The nanobody studied here covers a patch of helices and adjoining loops on a periplasmic mercury ion-binding protein from Pseudomonadota. The helices present aliphatic, polar and basic side chains, while the loops contribute an aspartate, a cysteine and a glycine–tyrosine–proline stretch. All structures and effects on binding are computed, and none has been measured.

Target sequence: MRLTILLALALPPLLSFAGTPRTVMLDVRSMDCAVCPITIRKALERVPGVNEAKVDFDRKTATVTYDPERATPDALIQATTQVGYPSTLHP

Starting nanobody: QVQLQESGGGVVGPGGSLRLACAFSGRTSSIHRVAWFRQTPGEERDFVAAINWGSGGASYGDFVEGRFTITRDNAKNTVNLQMNFLKPEDTADYYCAALSLDDDGYLFDYWGQGTQVTVSS

Here is the predicted structure of the unmutated complex.
């Protein structure tokens, strides 16, 4: 008398549906002042899903690491544009 | 708090000129950049021009093509947008915005109520 219990322990995958973080570079050619990098970085950091924004004044770029489930490149471009720094995706 | 008031909008024929002004009041000492945007109904705002308050360095949207000039007047706390060679495509509400960064590093953007520019064909 042995009850054989089928142990199909399908552990549900606790998949975080937050995707792998992505990194994009924006060209911000209008960056022409000493405080410009601060304003651009702060505007990008306000976007939900942005993990990190690094602004390079000499190259006129912003490198943004973000969660692709929460943010898009278009949202990043809009964030800098709304504070007066239009940007484009760097190829 | 910063208050912005746009003025100078109106109706003009193609090829005409208008001069917009943006006047600031309130706590203006932390403003470092002023920008103009434009918007047509049902569309996103387009970047027109910006000027650094301290240096006077200016930048322009690509569609401007040398037709507009942004300037500042520190004594009057105003920024002006001279618009020349106006086209029907320039018809929009024009908004100014001021960017400030406080001592704690918080970024604030202040917006005016807009002024209508109409270029009738």
């Amino acid at each position: 008398m042995r009850l054989t219990i089928l142990l199909a322990l399908a552990l549900p995958p606790l998949l975080s549906f937050a995707g792998t973080p992505r990194t994009v570079m924006l060209d911000v050619r209008s960056m022409d002042c000493a405080v410009c990098p601060i304003t651009i970085r702060k505007a990008l950091e306000r976007v939900p899903g942005v993990n990190e924004a690094k602004v390079d004044f000499d190259r006129k770029t912003a490198t943004v690491t973000y969660d692709p489930e929460r943010a898009t490149p278009d949202a990043l471009i809009q964030a800098t544009t709304q504070v007066g720094y239009p940007s484009t995706l760097h190829p | 708090q910063v208050q912005l008031q746009e003025s100078g909008g109106g109706v003009v024929g193609p090829g005409g000129s208008l001069r917009l002004a943006c006047a600031f009041s309130g706590r203006t000492s932390s403003i470092h950049r002023v920008a103009w945007f434009r918007q047509t109904p049902g569309e996103e705002r387009d970047f027109v021009a910006a000027i650094n308050w301290g240096s006077g360095g200016a930048s322009y949207g690509d569609f401007v093509e040398g037709r507009f000039t942004i300037t500042r007047d520190n004594a009057k706390n105003t920024v002006n947008l001279q618009m020349n060679f106006l086209k029907p495509e320039d018809t929009a509400d024009y908004y100014c915005a001021a960017l400030s960064l406080d001592d704690d590093g918080y970024l604030f953007d202040y917006w005016g109520q807009g002024t209508q520019v109409t270029v009738s064909s």

Numbering runs sequentially along each chain, without an antibody scheme. At the start, the binder's CDR1 meets target Val35, Thr39, Gly84 and Tyr85, and CDR2 meets target Asp32 and Cys33. CDR3 lies along the helices, and framework Phe37 and Phe47 cover target Thr81, Gln82, Gly84 and Pro86. Each step makes replacements in the binder and is compared with the baseline, the best design so far.

## Step 1: Arg33 and Ala58

R33Y/A58M has a large predicted cost for complex formation. In the baseline, CDR1 Arg33 hydrogen-bonds to the target's Gly84 backbone and rests against its Tyr85, while CDR2 Ala58 grazes target Asp32. The variant cannot be placed reliably, possibly because rigid tyrosine cannot reproduce arginine's bond.

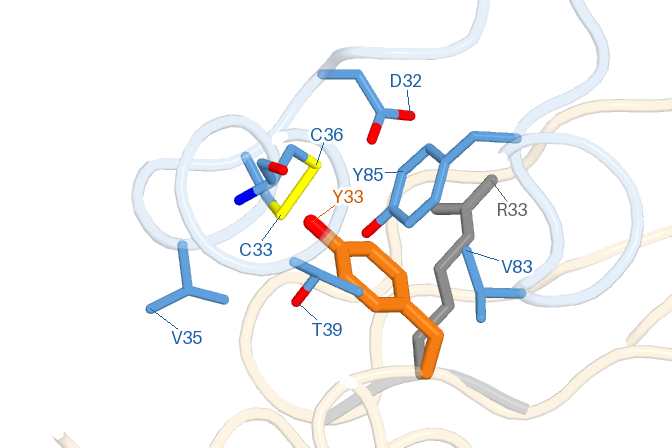
R33Y (old side chain gray, new orange) overlaid on the baseline pose near target Asp32 and Tyr85 (blue). These views use one predicted model apiece and draw its polar contacts as dashes; only those that persist from model to model count as bonds in the text.

## Step 2: Arg33 and Leu107

According to the model, R33S/L107D greatly decreases binding. No dependable pose emerges. Serine is probably too short for Arg33's contacts, and aspartate removes the nonpolar surface that CDR3 Leu107 lays against target Thr39, Lys42 and Ala43.

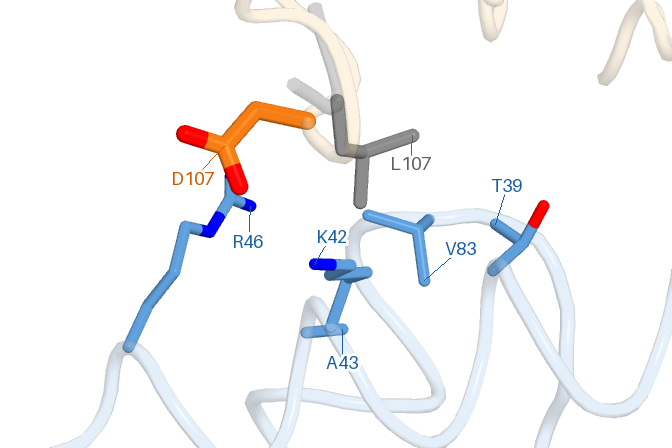
L107D overlaid on the baseline pose near target Thr39, Lys42 and Ala43.

## Step 3: Ala50 and Ser59

With A50T/S59A, predicted binding appears essentially unaffected, and the baseline stays. In CDR2, Thr50 grazes target Gly84 as alanine does, while Ala59 trades a glancing contact with target Ser30 for packing against Pro86. The pose shifts: binder His32 moves from target Thr39 to Cys33, Arg33 bonds to target Tyr85 instead of Gly84, and framework Arg45 gains a backbone bond to target Gln82. These exchanges may cancel.

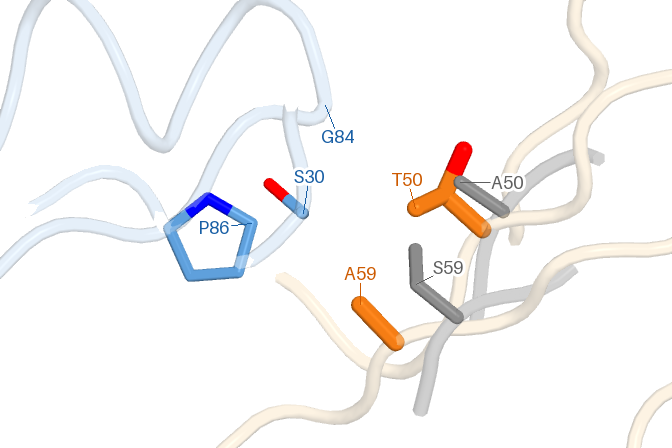
A50T and S59A with target Ser30, Gly84 and Pro86.

## Step 4: Arg33 and Asn52

The computed effect of R33I/N52L is strongly detrimental. CDR2 Asn52 ordinarily hydrogen-bonds to target Asp32 and touches Cys33. The variant has no reliable pose, perhaps because two branched hydrocarbon side chains fit poorly against these polar loops.

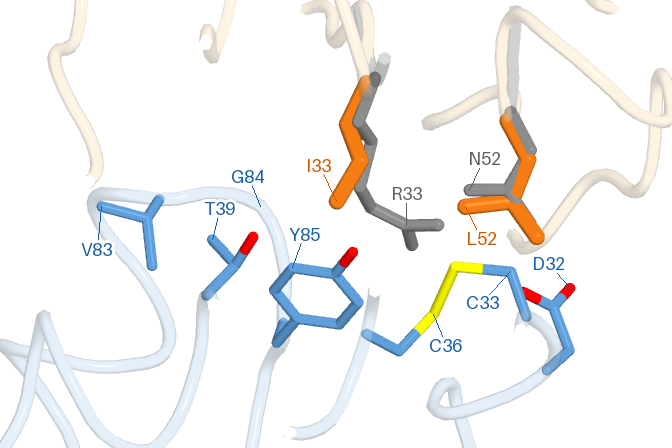
R33I and N52L overlaid on the baseline pose near target Asp32, Cys33 and Gly84.

## Step 5: Ala35 and Leu101

The A35L/L101Y variant is expected to bind less strongly. CDR1 Ala35 just reaches target Gly84, and CDR3 Leu101 lies against target Ile38. Enlarging them may crowd the interface, although the variant's pose is too uncertain to show this.

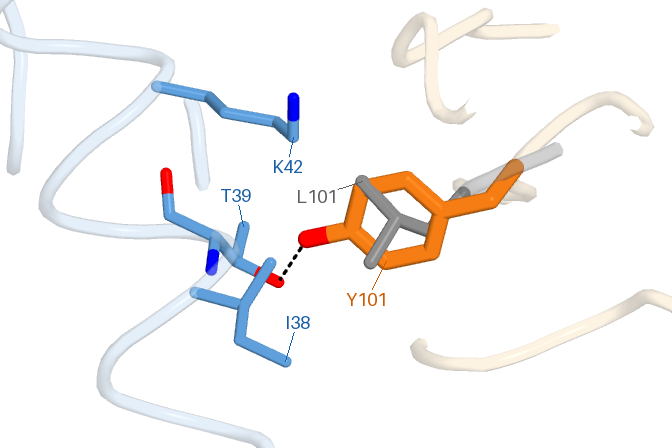
L101Y with target Ile38, Thr39 and Lys42.

## Step 6: Leu99 and Gly105

L99F/G105L brings a large predicted gain in complex formation and becomes the baseline. In CDR3, Phe99 keeps leucine's contact with target Val83 and extends to Gln82. Leu105 packs against target Ile38, where glycine offers a backbone hydrogen bond to target Lys42. Both plausibly bury more nonpolar surface, and their contributions cannot be separated.

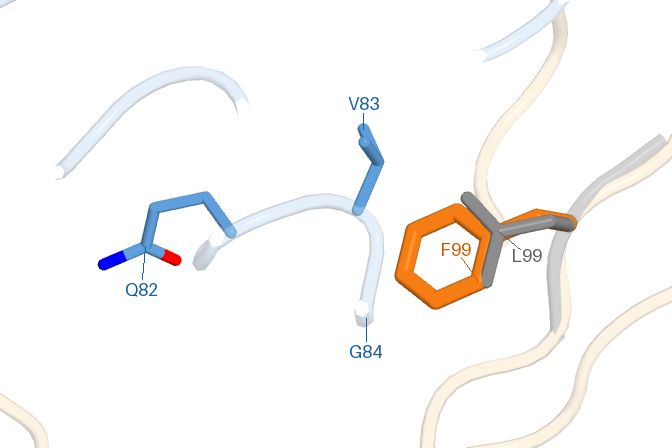
L99F with target Gln82, Val83 and Gly84.

## Step 7: Asn52 and Phe108

According to the model, N52G/F108Q increases binding, and the pair is carried forward. Gly52 gives up asparagine's contacts with target Asp32 and Cys33, and CDR3 position 108 has no persistent contact before or after. Elsewhere, binder Gly57 and Arg45 gain backbone hydrogen bonds to target Asp32 and Gln82, respectively, and Ser59 settles against target Pro86. Glycine may let CDR2 reseat, though Gln108 could also contribute indirectly.

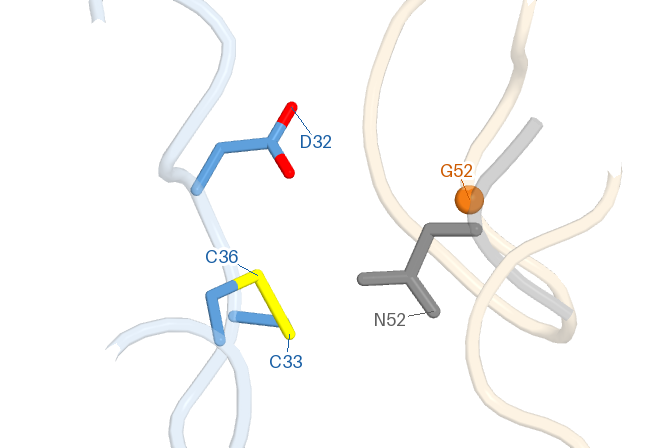
N52G with target Asp32, Cys33 and Cys36.

## Step 8: Ala50 and Ser59

With A50Y/S59E, modelled binding appears greatly diminished. The small baseline residues fit against target Gly84 and Pro86, respectively, whereas the variant finds no dependable pose. Tyrosine may be too large here, and glutamate's charge poorly suited to a proline ring.

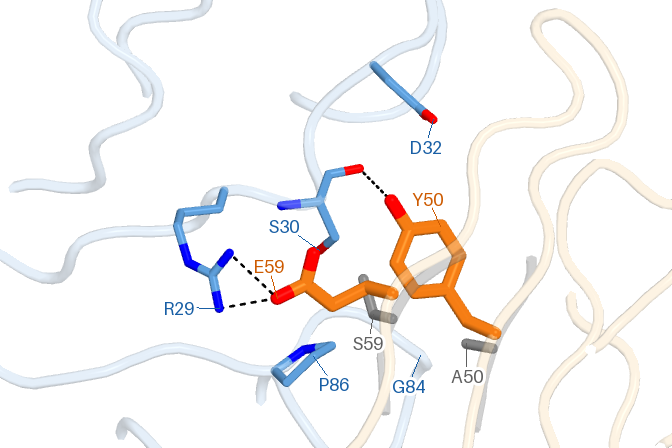
A50Y and S59E with target Ser30, Gly84 and Pro86.

## Step 9: Arg33 and Ala35

The predicted effect of R33Y/A35Y is severely detrimental. Both original residues face target Gly84, Arg33 bonding to its backbone and Ala35 brushing it. The variant's placement is unresolved, but two rings probably obstruct such a close approach.

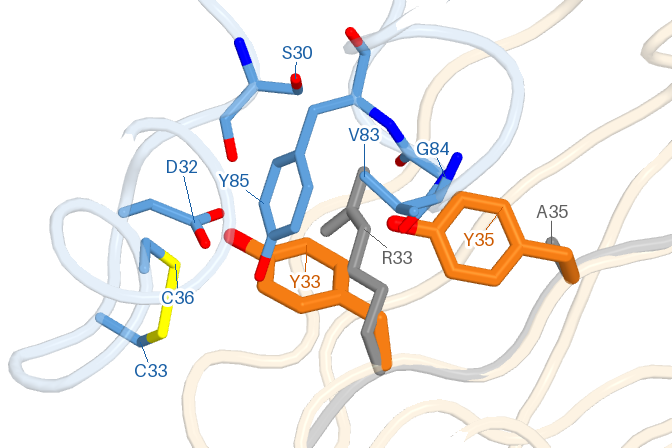
R33Y and A35Y overlaid on the baseline pose near target Val83, Gly84 and Tyr85.

## Step 10: Arg33 and Leu107

The R33Y/L107P variant is expected to bind far less strongly. It has no trustworthy pose. Besides removing the arginine that engages target Gly84 and Tyr85, it replaces a leucine lying against target Thr39 with proline, which may distort CDR3.

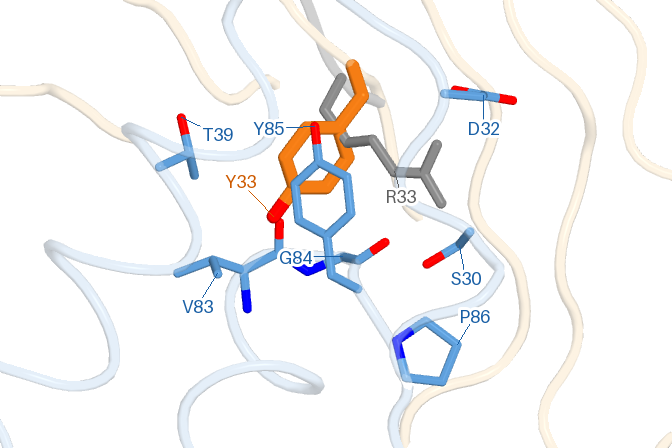
R33Y overlaid on the baseline pose near target Gly84 and Tyr85.

## Step 11: Phe99 and Leu105

F99L/L105D causes a large computed loss in complex formation. Leu99 still touches target Val83, but with a smaller side chain. Position 105, whose backbone bonds to target Lys42 in this baseline, loses that bond and sets a carboxylate against target Ile38, a likely chemical mismatch. Binder Arg45 also loses its bond to target Gln82.

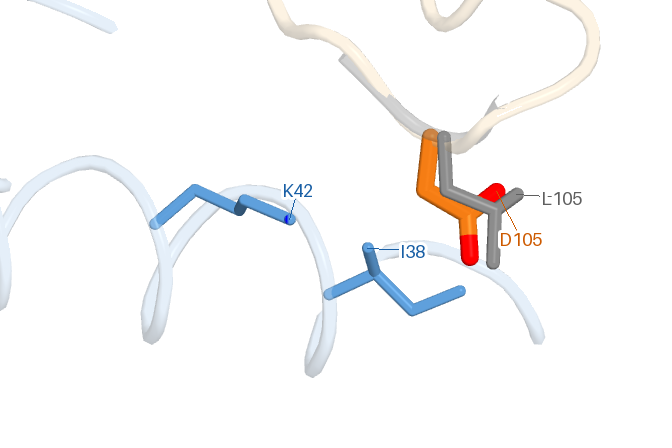
L105D with target Ile38 and Lys42.

## Step 12: Arg33 and Gly56

According to the model, R33I/G56N sharply decreases binding. No reliable pose remains. Isoleucine cannot supply arginine's side-chain bond to target Gly84, and asparagine adds bulk where CDR2 Gly56 skims target Asp32. The repeated losses implicate Arg33, although it is never replaced alone.

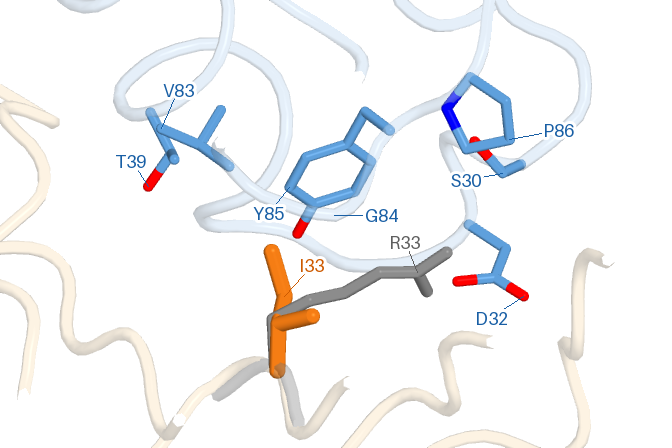
R33I overlaid on the baseline pose near target Asp32, Gly84 and Tyr85.

## Step 13: Phe99 and Leu101

With F99I/L101G, predicted binding appears much diminished. Ile99 retains contact with target Val83, but Gly101 abandons leucine's packing against target Val35 and Ile38. Binder Asp104 takes over the backbone bond to target Lys42 from Leu105, and Leu107 reaches target Ala43, while His32 and Arg45 lose contacts. Reduced hydrophobic coverage is a likely cause.

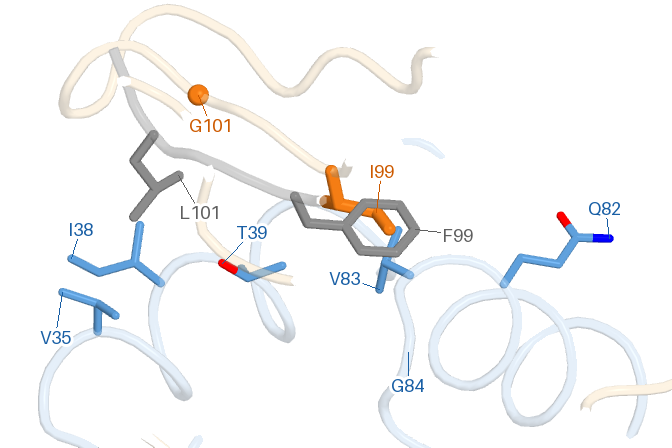
F99I and L101G with target Val35, Ile38 and Val83.

## Step 14: Ser59 and Phe99

The computed effect of S59P/F99W is favorable, and this variant becomes the baseline. Pro59 adds target Ser30 to serine's contact with Pro86, and Trp99 spans target Val83 and Gly84, where phenylalanine covers only Val83. Binder Arg33 gains hydrogen bonds to target Ser30, His32 shifts its packing from target Thr39 to Cys33, and Gly57 loses its bond to target Asp32. The broad indole and compact proline may both improve the fit.

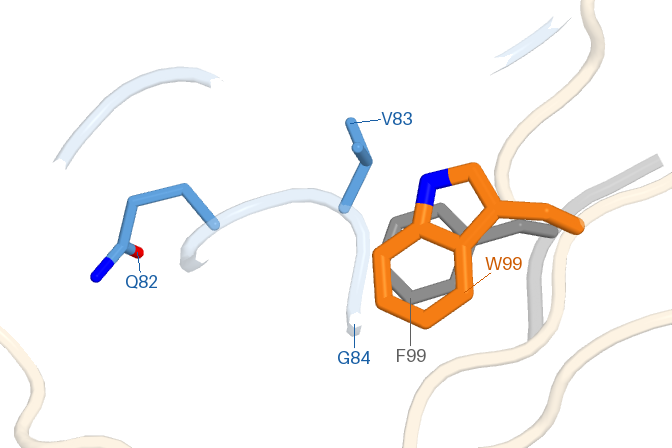
F99W with target Gln82, Val83 and Gly84.

## Step 15: Gly57 and Trp99

The G57N/W99L variant is predicted to bind much less strongly. Asn57 grazes target Asp32 instead of Ser30, and Leu99 keeps target Val83 but no longer covers Gly84. Binder Phe37 gains target Thr81, yet His32 leaves target Cys33 and Gly54 loses its backbone bond to target Asp32. As in step 11, leucine seems too small at position 99.

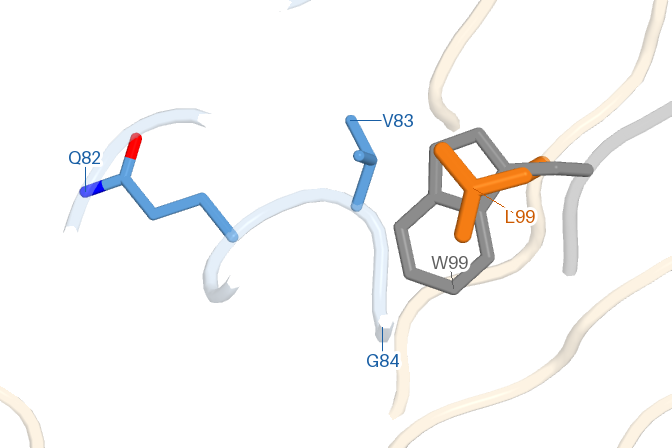
W99L with target Gln82, Val83 and Gly84.

## Step 16: Gly56 and Leu101

G56R/L101Y produces a predicted loss in complex formation. Where glycine only skims target Asp32, Arg56 packs against it and target Lys60, bringing two positive charges together. Tyr101 preserves leucine's contacts with target Val35 and Ile38 and adds hydrogen bonds to Thr39, but binder Leu105 loses target Ile38 and Lys42. Repulsion and this lost grip may outweigh the new bonds.

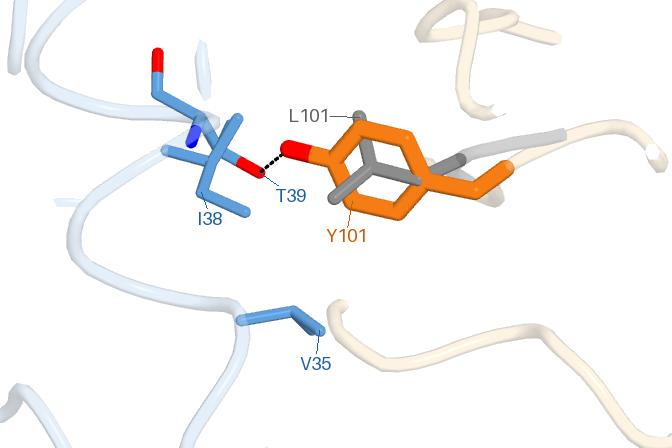
L101Y with target Val35, Ile38 and Thr39.

## Step 17: Ser55 and Leu101

According to the model, S55L/L101F leaves binding about the same, so the baseline is retained. CDR2 position 55 only brushes target Asp32 with either residue, and Phe101 covers target Val35 and Ile38 as leucine does. Binder Leu105 again loses both contacts, which suggests that their loss alone does not explain step 16.

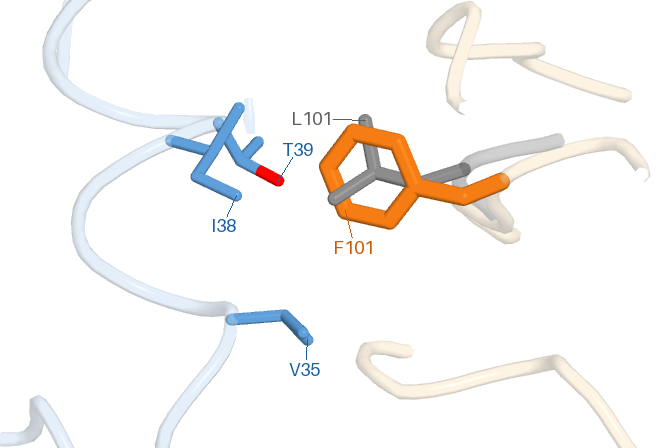
L101F with target Val35, Ile38 and Thr39.

## Step 18: Gly52 and Trp99

With G52P/W99Y, computed binding appears greatly diminished. Pro52, like glycine, hardly reaches target Asp32. Tyr99 keeps target Val83 and bonds to the Gln82 backbone, but uncovers Gly84. Binder Arg33 loses its bonds to target Ser30, and His32 slips from target Cys33 to Thr39. Proline may constrain CDR2, or tyrosine's hydroxyl may favor a poorer seating.

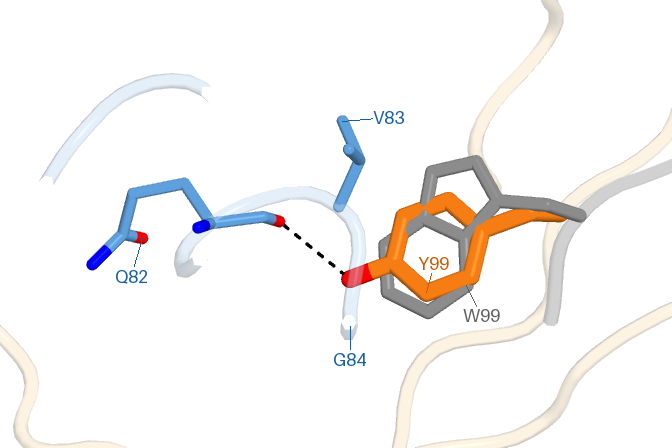
W99Y with target Gln82, Val83 and Gly84.

## Step 19: Gly52 and Gly57

The predicted effect of G52W/G57A is strongly detrimental. These glycines lie lightly against target Asp32 and Ser30, respectively, and the variant cannot be placed with confidence. CDR2 probably lacks room for the added bulk, particularly tryptophan's.

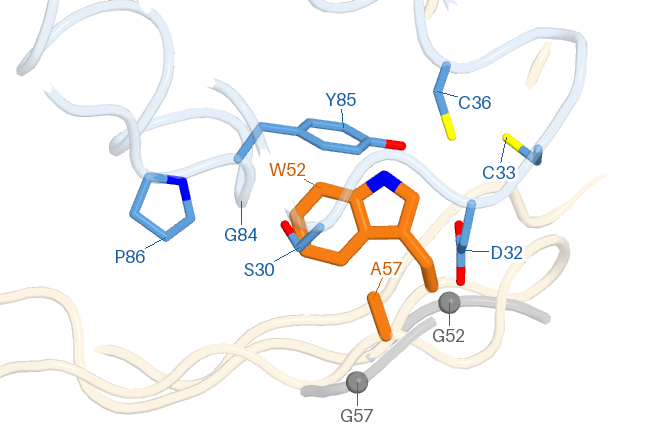
G52W and G57A overlaid on the baseline pose near target Ser30, Asp32 and Cys33.

## The resulting design

The best design is that of step 14, which differs from the start by N52G/S59P/L99W/G105L/F108Q. Its interface is modelled with confidence, and its predicted binding is far stronger than the starting nanobody's.

Final sequence: QVQLQESGGGVVGPGGSLRLACAFSGRTSSIHRVAWFRQTPGEERDFVAAIGWGSGGAPYGDFVEGRFTITRDNAKNTVNLQMNFLKPEDTADYYCAAWSLDDDLYLQDYWGQGTQVTVSS

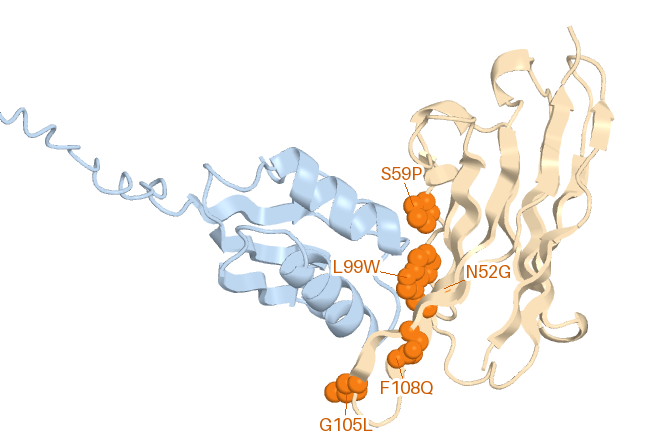
The final complex, with the target pale blue, the binder pale orange and side chains that differ from the start as orange spheres.

## What the target asks of a binder

The predictions favor hydrophobic coverage by CDR3, although the paired replacements make each individual assignment an inference. Position 99 suits a large ring, phenylalanine or tryptophan, over target Val83, with tryptophan also reaching Gly84. Position 101 accepts leucine or phenylalanine against target Val35 and Ile38. Leucines at 105 and 107 cover target Ile38, Thr39 and Lys42, and framework Phe37 and Phe47 complete the packing around target Thr81, Gln82 and Pro86.

At the target's loops, the predictions favor precise polar contacts and little bulk. Binder Arg33 finally hydrogen-bonds to target Ser30 and Gly84, forms a salt bridge with Asp32 and rests against Tyr85, while binder His32 bonds to target Thr39. Small residues at 35 and 50, glycines at 52, 56 and 57, and proline at 59 appear to permit a close approach.

The changes to avoid, on these predictions, are replacing Arg33, crowding target Gly84 from positions 35 or 50, and putting leucine, proline or tryptophan at 52. Also disfavored are aliphatic residues or tyrosine at 99, glycine or tyrosine at 101, proline at 107, acidic side chains at 59, 105 or 107, and a positive charge beside target Lys60.